Nanobody design against an Xre/MbcA/ParS-like antitoxin domain

The nanobody covers a mostly helical surface on its target, an antitoxin Xre/MbcA/ParS-like toxin-binding domain-containing protein from Gammaproteobacteria. Alanines and larger aliphatic side chains lie there among acidic residues and arginines.

Target sequence: MTQKMNLEDRIALTRAIVGLLDSWGLGAAEQIALLALPEGTRPGAVRQYRQSTPFPESAQLMERIEHLIGIADALRTSYPHNAHMGNIWMNRVNHRFDNRTPLRAMLEDGLGGIIAVRTHLDCAYDWHISGSGAKPG

Starting nanobody (VHH) sequence: DVQLQESGGGLVQAGGSLRLSCAASGSISSFHVMGWWRQAPGKEREFVARIDSNGDTELADSVKGRFTISIDSAENTLALQMNRLKPEDTAVYYCFALRRRLYWGQGTQVTVSS

Folding the sequences together gives this model.
Amino acid sequence: MTQKMNLEDRIALTRAIVGLLDSWGLGAAEQIALLALPEGTRPGAVRQYRQSTPFPESAQLMERIEHLIGIADALRTSYPHNAHMGNIWMNRVNHRFDNRTPLRAMLEDGLGGIIAVRTHLDCAYDWHISGSGAKPG
Amino acid sequence: DVQLQESGGGLVQAGGSLRLSCAASGSISSFHVMGWWRQAPGKEREFVARIDSNGDTELADSVKGRFTISIDSAENTLALQMNRLKPEDTAVYYCFALRRRLYWGQGTQVTVSS
């Protein structure tokens, strides 16, 4: 994070990120785990984040947010004709992630899982653009 | 590098309607989440509405049934249809969008007279 956001921007970003994760079908406990929110964070905190409470200030949290947005971008690029396909891909068992869904891999493997999913999507997209024809899958 | 610009604000009597638009410098369908916030004089900025890439919407309780958020792909704009306006809706309305980061518009004034 190269510049400190004011409170209003932090609240707006928090609400937008929860909205993104909601769109992937993640429940409160899964969002807490994926974002590495502080230990003791209860599922009720996610309701507050949807309203007017900003996420805690944390470099670890912001790093995860940046990668999660990158995954969202890569999914839109990989499936430009159907926005819903990104959600399907995230919830489909994939041999590249030890026969887990990409969402499960991220939840179980933490930041390393998030980076692995992003890297897979970025590499698959580059391969697709070069004319090799394979989509992430 | 993304620029958002609101339009459609103005003065309207209570019970009236306005349609706000937010134009984006890039493709509006590329944003993961878009929406509207507003700031009344002397108050904190508050959430109004959002729409995500699945088309799912959320509106603040204070505007449910009166406001509708939508994306106009042909015009490459985000829209907020505001009906049955009340003096309490008087505020500067800001467009926001999430892509690589959160982007804000400059705001458009809506004034509802009693």

Residues are numbered sequentially along each chain, not by an antibody scheme. At the start, the binder's framework residues Trp37, Arg45, Phe47 and Trp104 meet the target helix between Glu8 and Arg15. CDR1 reaches toward target Asp73 and Arg76, CDR2 lies by Ser23, and CDR3 covers Ala12, Leu13 and Ala16.

All structures and outcomes here are predictions from computer models, and none has been checked by experiment. Each step mutates the incumbent, meaning the best design so far, and mutations always refer to the binder.

Step 1. N54L replaces a CDR2 asparagine that hydrogen-bonds to the backbone of target Ser23. The variant is predicted to bind better and becomes the incumbent. Leu54 rests against target Ser23, Ala83 and His84, so wider nonpolar contact appears to be worth more here than the hydrogen bond.

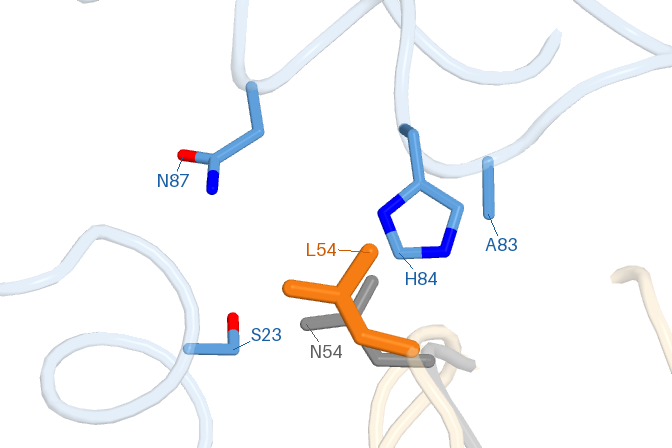
N54L with target Ser23, Ala83, His84 and Asn87, showing the old side chain in gray, the new one in orange and the target's residues in blue. The close-ups each come from a single predicted structure, whose polar contacts are dashed; the text goes by what most predictions agree on, which may be fewer bonds.

Step 2. L54I puts an isomer in place of the leucine lying against target Ser23, Ala83 and His84. The mutation is predicted to be harmless but no gain, and Leu54 stays. Isoleucine touches the same residues, suggesting that this patch accepts either branching pattern. Elsewhere, binder Arg100 loses its salt bridge to target Asp73.

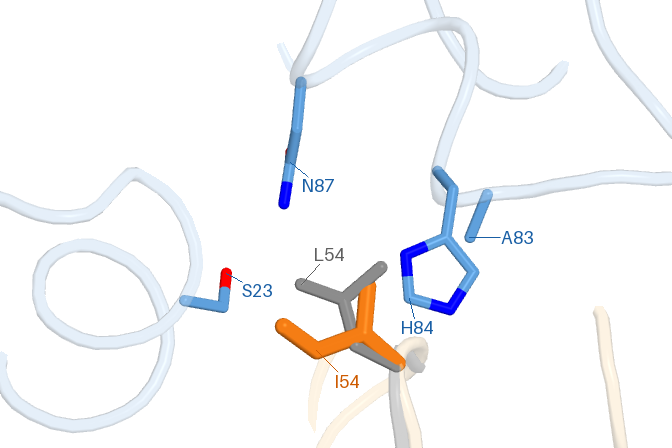
L54I beside target Ser23, Ala83, His84 and Asn87.

Step 3. L102D introduces an acid in CDR3, where leucine contacts target Ala12. Predicted binding is far worse, and the mutation is dropped. The variant cannot be placed reliably on the target. A likely cause is that the carboxylate would have to shed water against a nonpolar surface, close to the like charge of target Asp9.

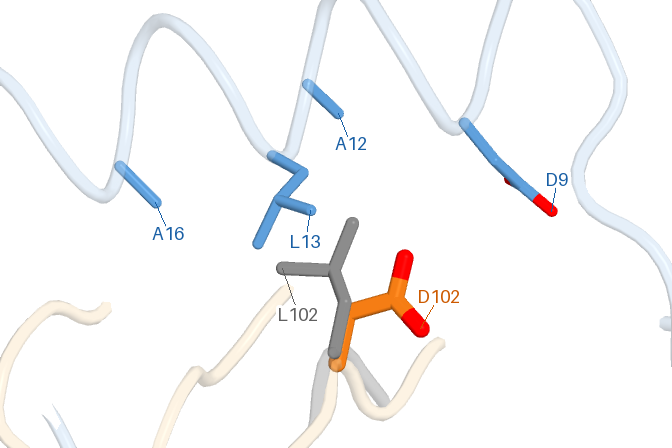
L102D laid onto the incumbent's pose, with target Asp9, Ala12, Leu13 and Ala16.

Step 4. S29D and V33T change CDR1 together. The backbone of Ser29 hydrogen-bonds to target Arg76, while Val33 touches target Ala16 and Leu20. The pair is predicted to be harmful and is not kept. Asp29 retains the backbone bond, but Thr33 has no lasting contact. Binder His32 loses its hydrogen bond to target Asp73 and Leu54 leaves Ser23, while binder Arg99 and Leu102 pick up target Asp73 and Asp9, respectively. Losing valine's nonpolar contact may be the cost, though neither mutation is tested alone.

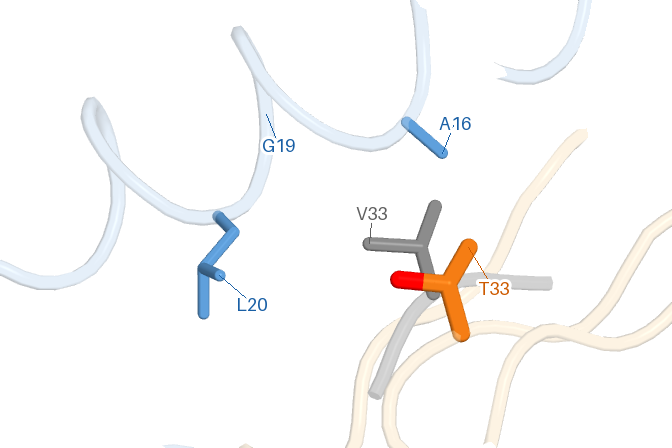
V33T facing target Ala16, Gly19 and Leu20.

Step 5. L54E brings a negative charge to the spot where leucine meets target Ser23, Ala83 and His84. This variant is predicted to bind far worse, so the incumbent stands. No dependable arrangement of the complex emerges. The patch takes leucine or isoleucine and probably offers little to repay the partial burial of a charge.

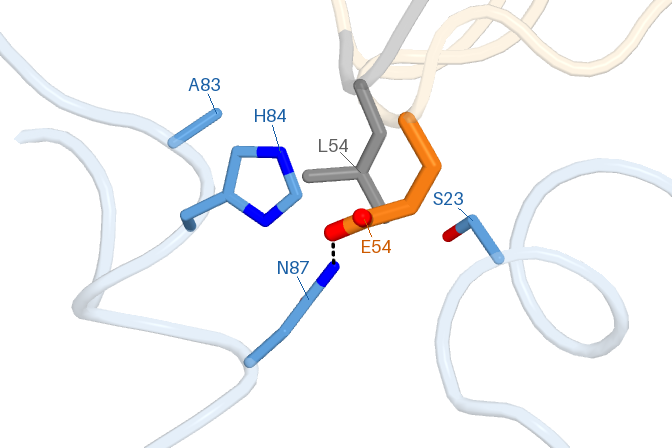
L54E with target Ser23, Ala83, His84 and Asn87.

Step 6. L54Q exchanges that same leucine, next to target Ser23, Ala83 and His84, for a neutral amide. The prediction is worse binding, and leucine is retained. Gln54 hydrogen-bonds to target His84 and the backbone of Ala83, and it also touches Asn87. Such bonds must compete with water, which may explain why they fail to match an aliphatic side chain here.

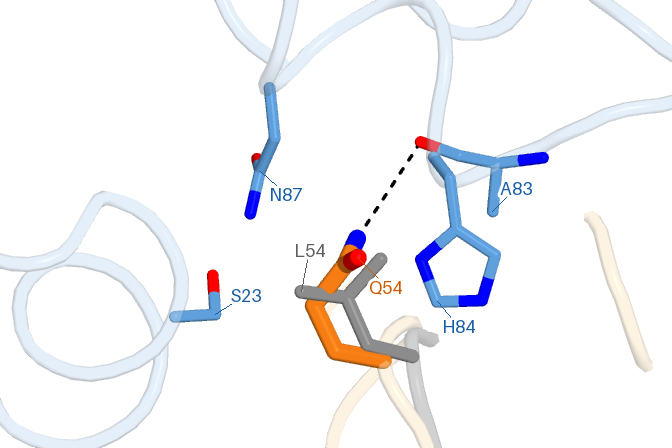
L54Q among target Ser23, Ala83, His84 and Asn87.

Step 7. R50G removes a CDR2 side chain that forms a salt bridge with target Asp22. It is predicted to be very harmful and is discarded. The binding geometry becomes uncertain. Glycine takes away bulk as well as charge and makes the backbone more flexible, so the result cannot be pinned on the salt bridge.

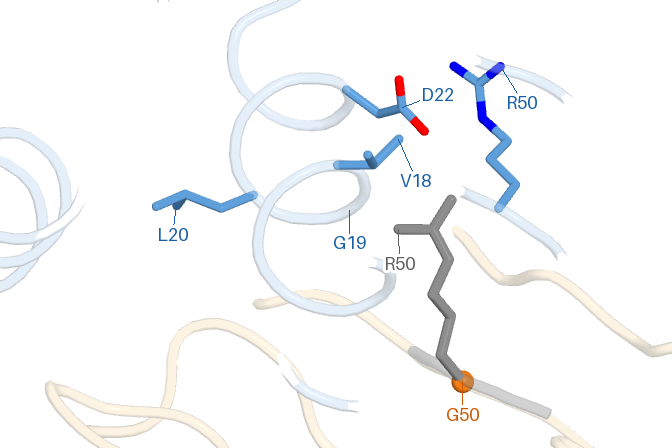
Binder R50G laid onto the incumbent's pose, with target Val18, Gly19, Leu20, Asp22 and the target's own Arg50.

Step 8. E58D shortens the CDR2 acid that pairs with target Arg15. The variant is predicted to bind worse, and Glu58 stays. Asp58 still makes the salt bridge, so the contacts do not explain the decline.

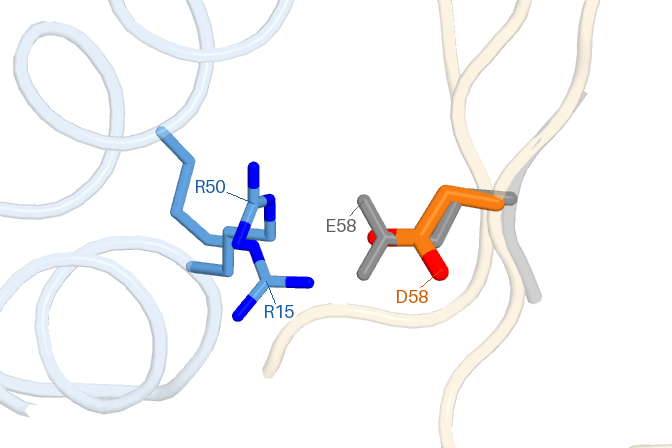
E58D near the target's Arg15 and Arg50.

Step 9. E58Y and L98F put aromatic rings in place of the glutamate paired with target Arg15 and the CDR3 leucine touching target Ala16. Together they are predicted to be very harmful, and neither is carried forward. The model settles on no trustworthy placement. Phenylalanine may crowd the helix, or tyrosine may fit poorly by Arg15, but their effects cannot be separated.

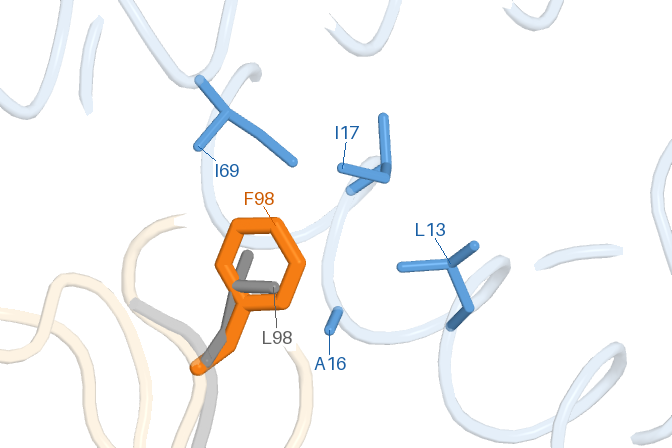
L98F laid onto the incumbent's pose, with target Leu13, Ala16, Ile17 and Ile69.

Step 10. L98M changes only the leucine over target Ala16. Worse binding is predicted, leaving the incumbent in place. The variant's position on the target is uncertain. Since methionine is also nonpolar, the site may prefer leucine's compact, branched shape to a longer and more flexible chain.

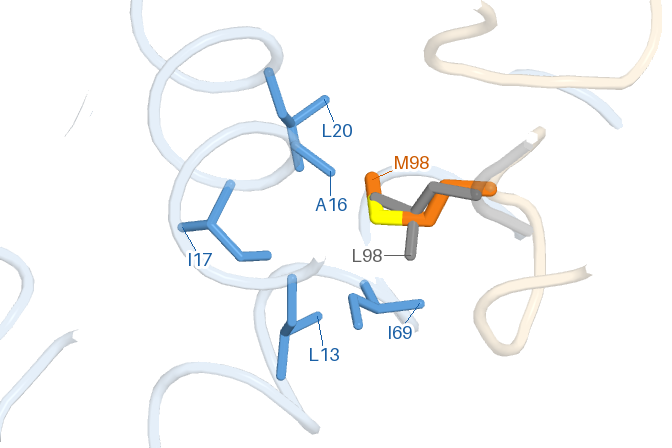
L98M with target Leu13, Ala16, Ile17, Leu20 and Ile69.

Step 11. S30R replaces a CDR1 serine that has no consistent contact with the target. The mutation is predicted to be helpful and joins N54L in the incumbent. Arg30 forms a salt bridge with target Asp73 and hydrogen-bonds to that residue's backbone and to Thr77. Binder Arg99 also gains a salt bridge to Asp73, while binder His32 loses its hydrogen bond there. Arginine's length and charge probably let it engage an acidic site that serine cannot reach.

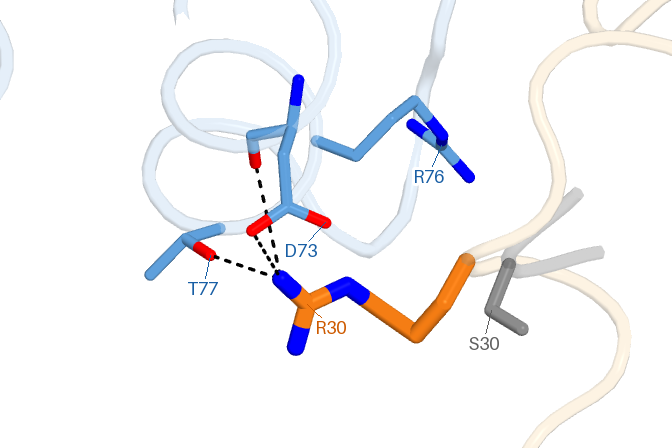
S30R beside target Asp73, Arg76 and Thr77.

Step 12. L102P substitutes proline for the leucine now covering target Ala12 and Leu13. Predicted binding is about the same, and proline is not adopted. Pro102 only grazes target Met5, and binder Leu54 loses contact with target Ser23. The packing of Leu102 thus seems dispensable, which points to the added charge as the problem in step 3.

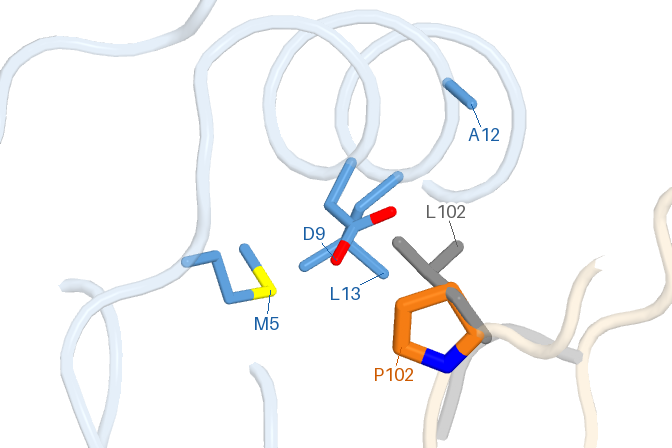
L102P with target Met5, Asp9, Ala12 and Leu13.

Step 13. R50H trades the arginine paired with target Asp22 for a smaller, mostly neutral ring. The design is predicted to bind better and takes over as incumbent. His50 makes only slight contact with target Arg15 and Gly19, too little to account for the gain. Read alongside R50G, this suggests that the position benefits from some side-chain bulk and can do without the salt bridge.

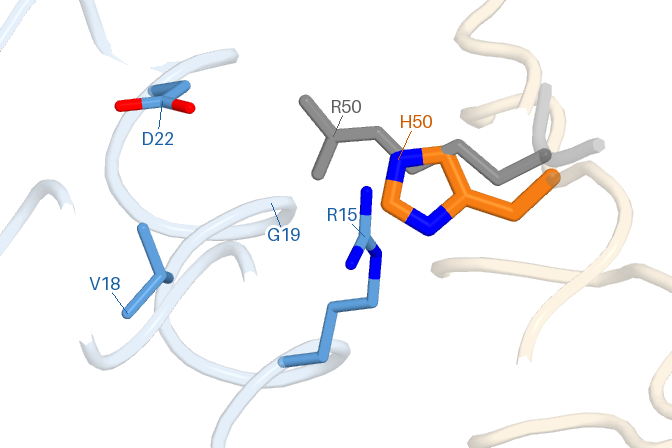
R50H facing target Arg15, Val18, Gly19 and Asp22.

Step 14. D52T and L102Y alter a CDR2 aspartate lying against target Ser23 and the leucine over target Ala12 and Leu13. The combination is predicted to be helpful, and both mutations enter the incumbent. Thr52 just brushes target Gly19, whereas Tyr102 lies against target Met5 and Asp9 and hydrogen-bonds to the latter. Binder Phe96 gains contact with target Ala12 and Ala16 as binder Leu98 leaves Ala16. The tyrosine's contacts, this repacking or the removal of an acid near target Asp22 could each contribute, and neither mutation can be credited alone.

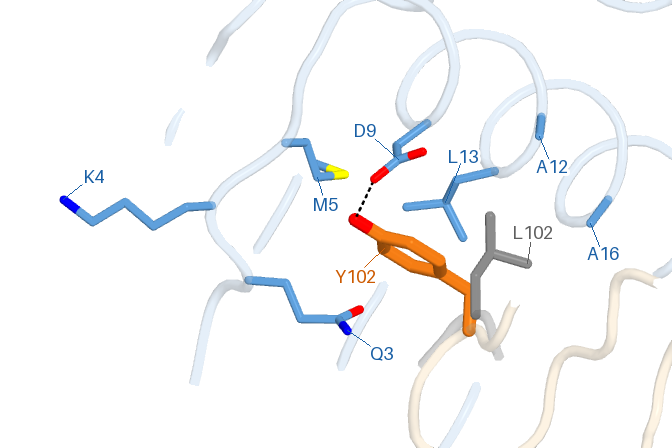
L102Y with target Gln3, Lys4, Met5, Asp9, Ala12, Leu13 and Ala16.

Step 15. E58A removes the carboxylate that pairs with target Arg15. The change is predicted to be harmless, but without an improvement the incumbent keeps Glu58. Ala58 makes no persistent contact, and binder Leu98 picks up target Leu13. The salt bridge seems to add little overall, so the penalty for aspartate in step 8 probably has another source.

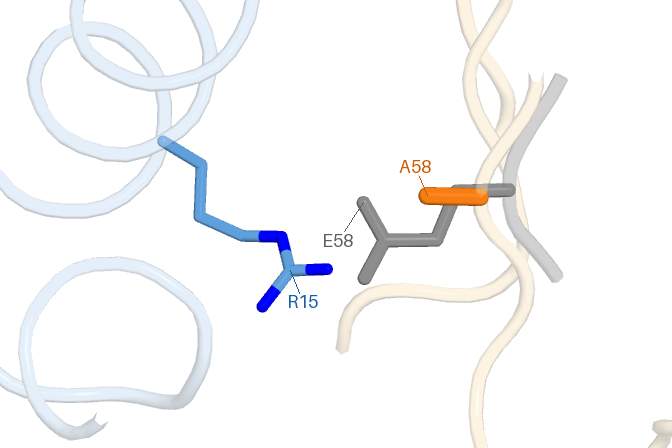
E58A next to target Arg15.

Step 16. Y102D puts an acid where tyrosine touches target Met5 and hydrogen-bonds to Asp9. The variant is predicted to bind far worse and is set aside. As in step 3, no reliable binding mode is found. Leucine, proline and tyrosine are all accommodated here, making repulsion from target Asp9 a plausible explanation for both aspartate results.

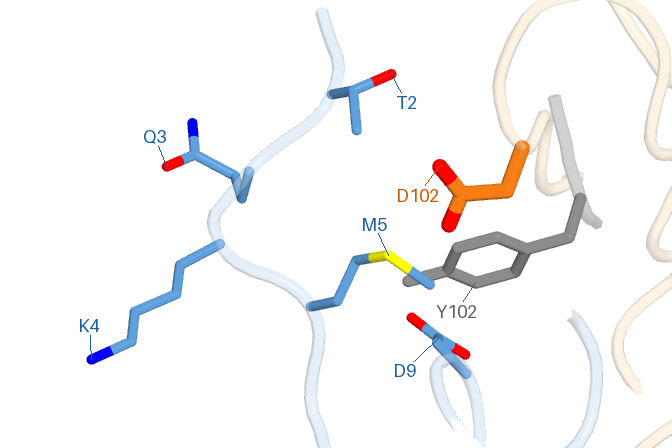
Y102D with target Thr2, Gln3, Lys4, Met5 and Asp9.

Step 17. L54I is tried in the updated incumbent, whose leucine still meets target Ser23, Ala83 and His84. Predicted binding is essentially unchanged, and Leu54 remains. Isoleucine keeps those partners, while binder Val33 and Leu98 gain contact with target Leu20 and Ala16, respectively. Aliphatic character again seems to matter more at position 54 than exact shape.

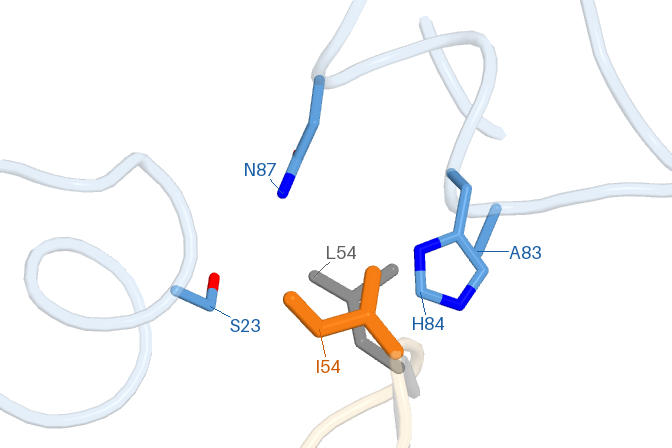
L54I alongside target Ser23, Ala83, His84 and Asn87.

Step 18. R100W replaces a CDR3 arginine that leans on target Asp73 and forms a salt bridge with it. The mutation is predicted to be neutral and is not kept. Trp100 lies against target Gly70 and Asp73. Binder Leu98 regains target Ala16, and binder Arg45 loses its packing against target Glu8. The ring's broad surface may make up for the lost charge pair, especially with binder Arg30 and Arg99 still engaging Asp73.

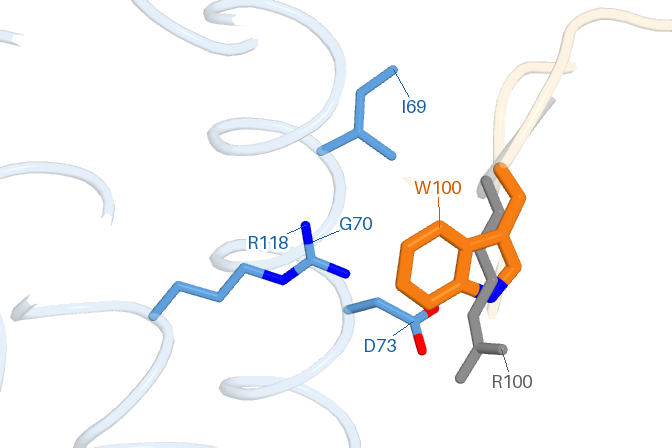
R100W with target Ile69, Gly70, Asp73 and Arg118.

The best design overall is the incumbent from step 14, carrying S30R, R50H, D52T, N54L and L102Y. It is predicted to bind far better than the starting nanobody, and its interface is modelled with confidence.

Final sequence: DVQLQESGGGLVQAGGSLRLSCAASGSISRFHVMGWWRQAPGKEREFVAHITSLGDTELADSVKGRFTISIDSAENTLALQMNRLKPEDTAVYYCFALRRRYYWGQGTQVTVSS

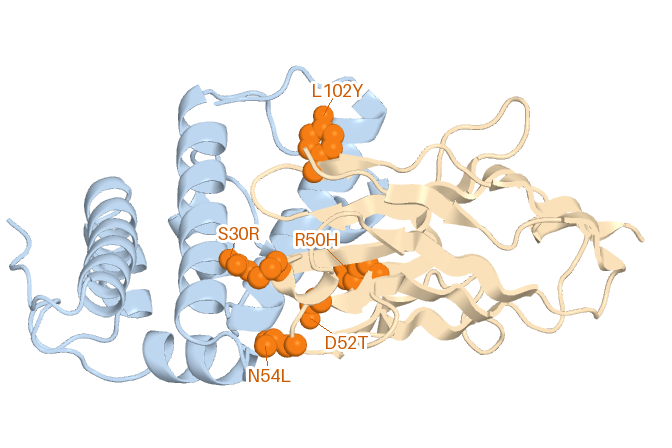
The final complex, with the target in pale blue, the binder in pale orange and the side chains that differ from the start as orange spheres.

The predictions favor a binder that covers the target's nonpolar helix face and meets the surrounding acids with positive charges or hydrogen-bond donors. Binder Val33, Trp37, Phe47, Phe96 and Trp104 together cover target Ile11, Ala12, Arg15 and Ala16, and binder Arg45 pairs with Glu8, although none of these is mutated on its own. Target Asp73 gathers binder arginines 30, 99 and 100. Arginine at 30 brings a predicted gain, while tryptophan serves about as well at 100.

Elsewhere on the binder, the predictions favor leucine or isoleucine at 54, histidine over arginine at 50, and leucine over methionine at 98. Tyr102 and Thr52 are supported as a pair, and position 58 takes glutamate or alanine. They argue against aspartate at 102, glutamate at 54 and glycine at 50, and less strongly against glutamine at 54 and aspartate at 58. The combinations of E58Y with L98F and of S29D with V33T are also disfavored.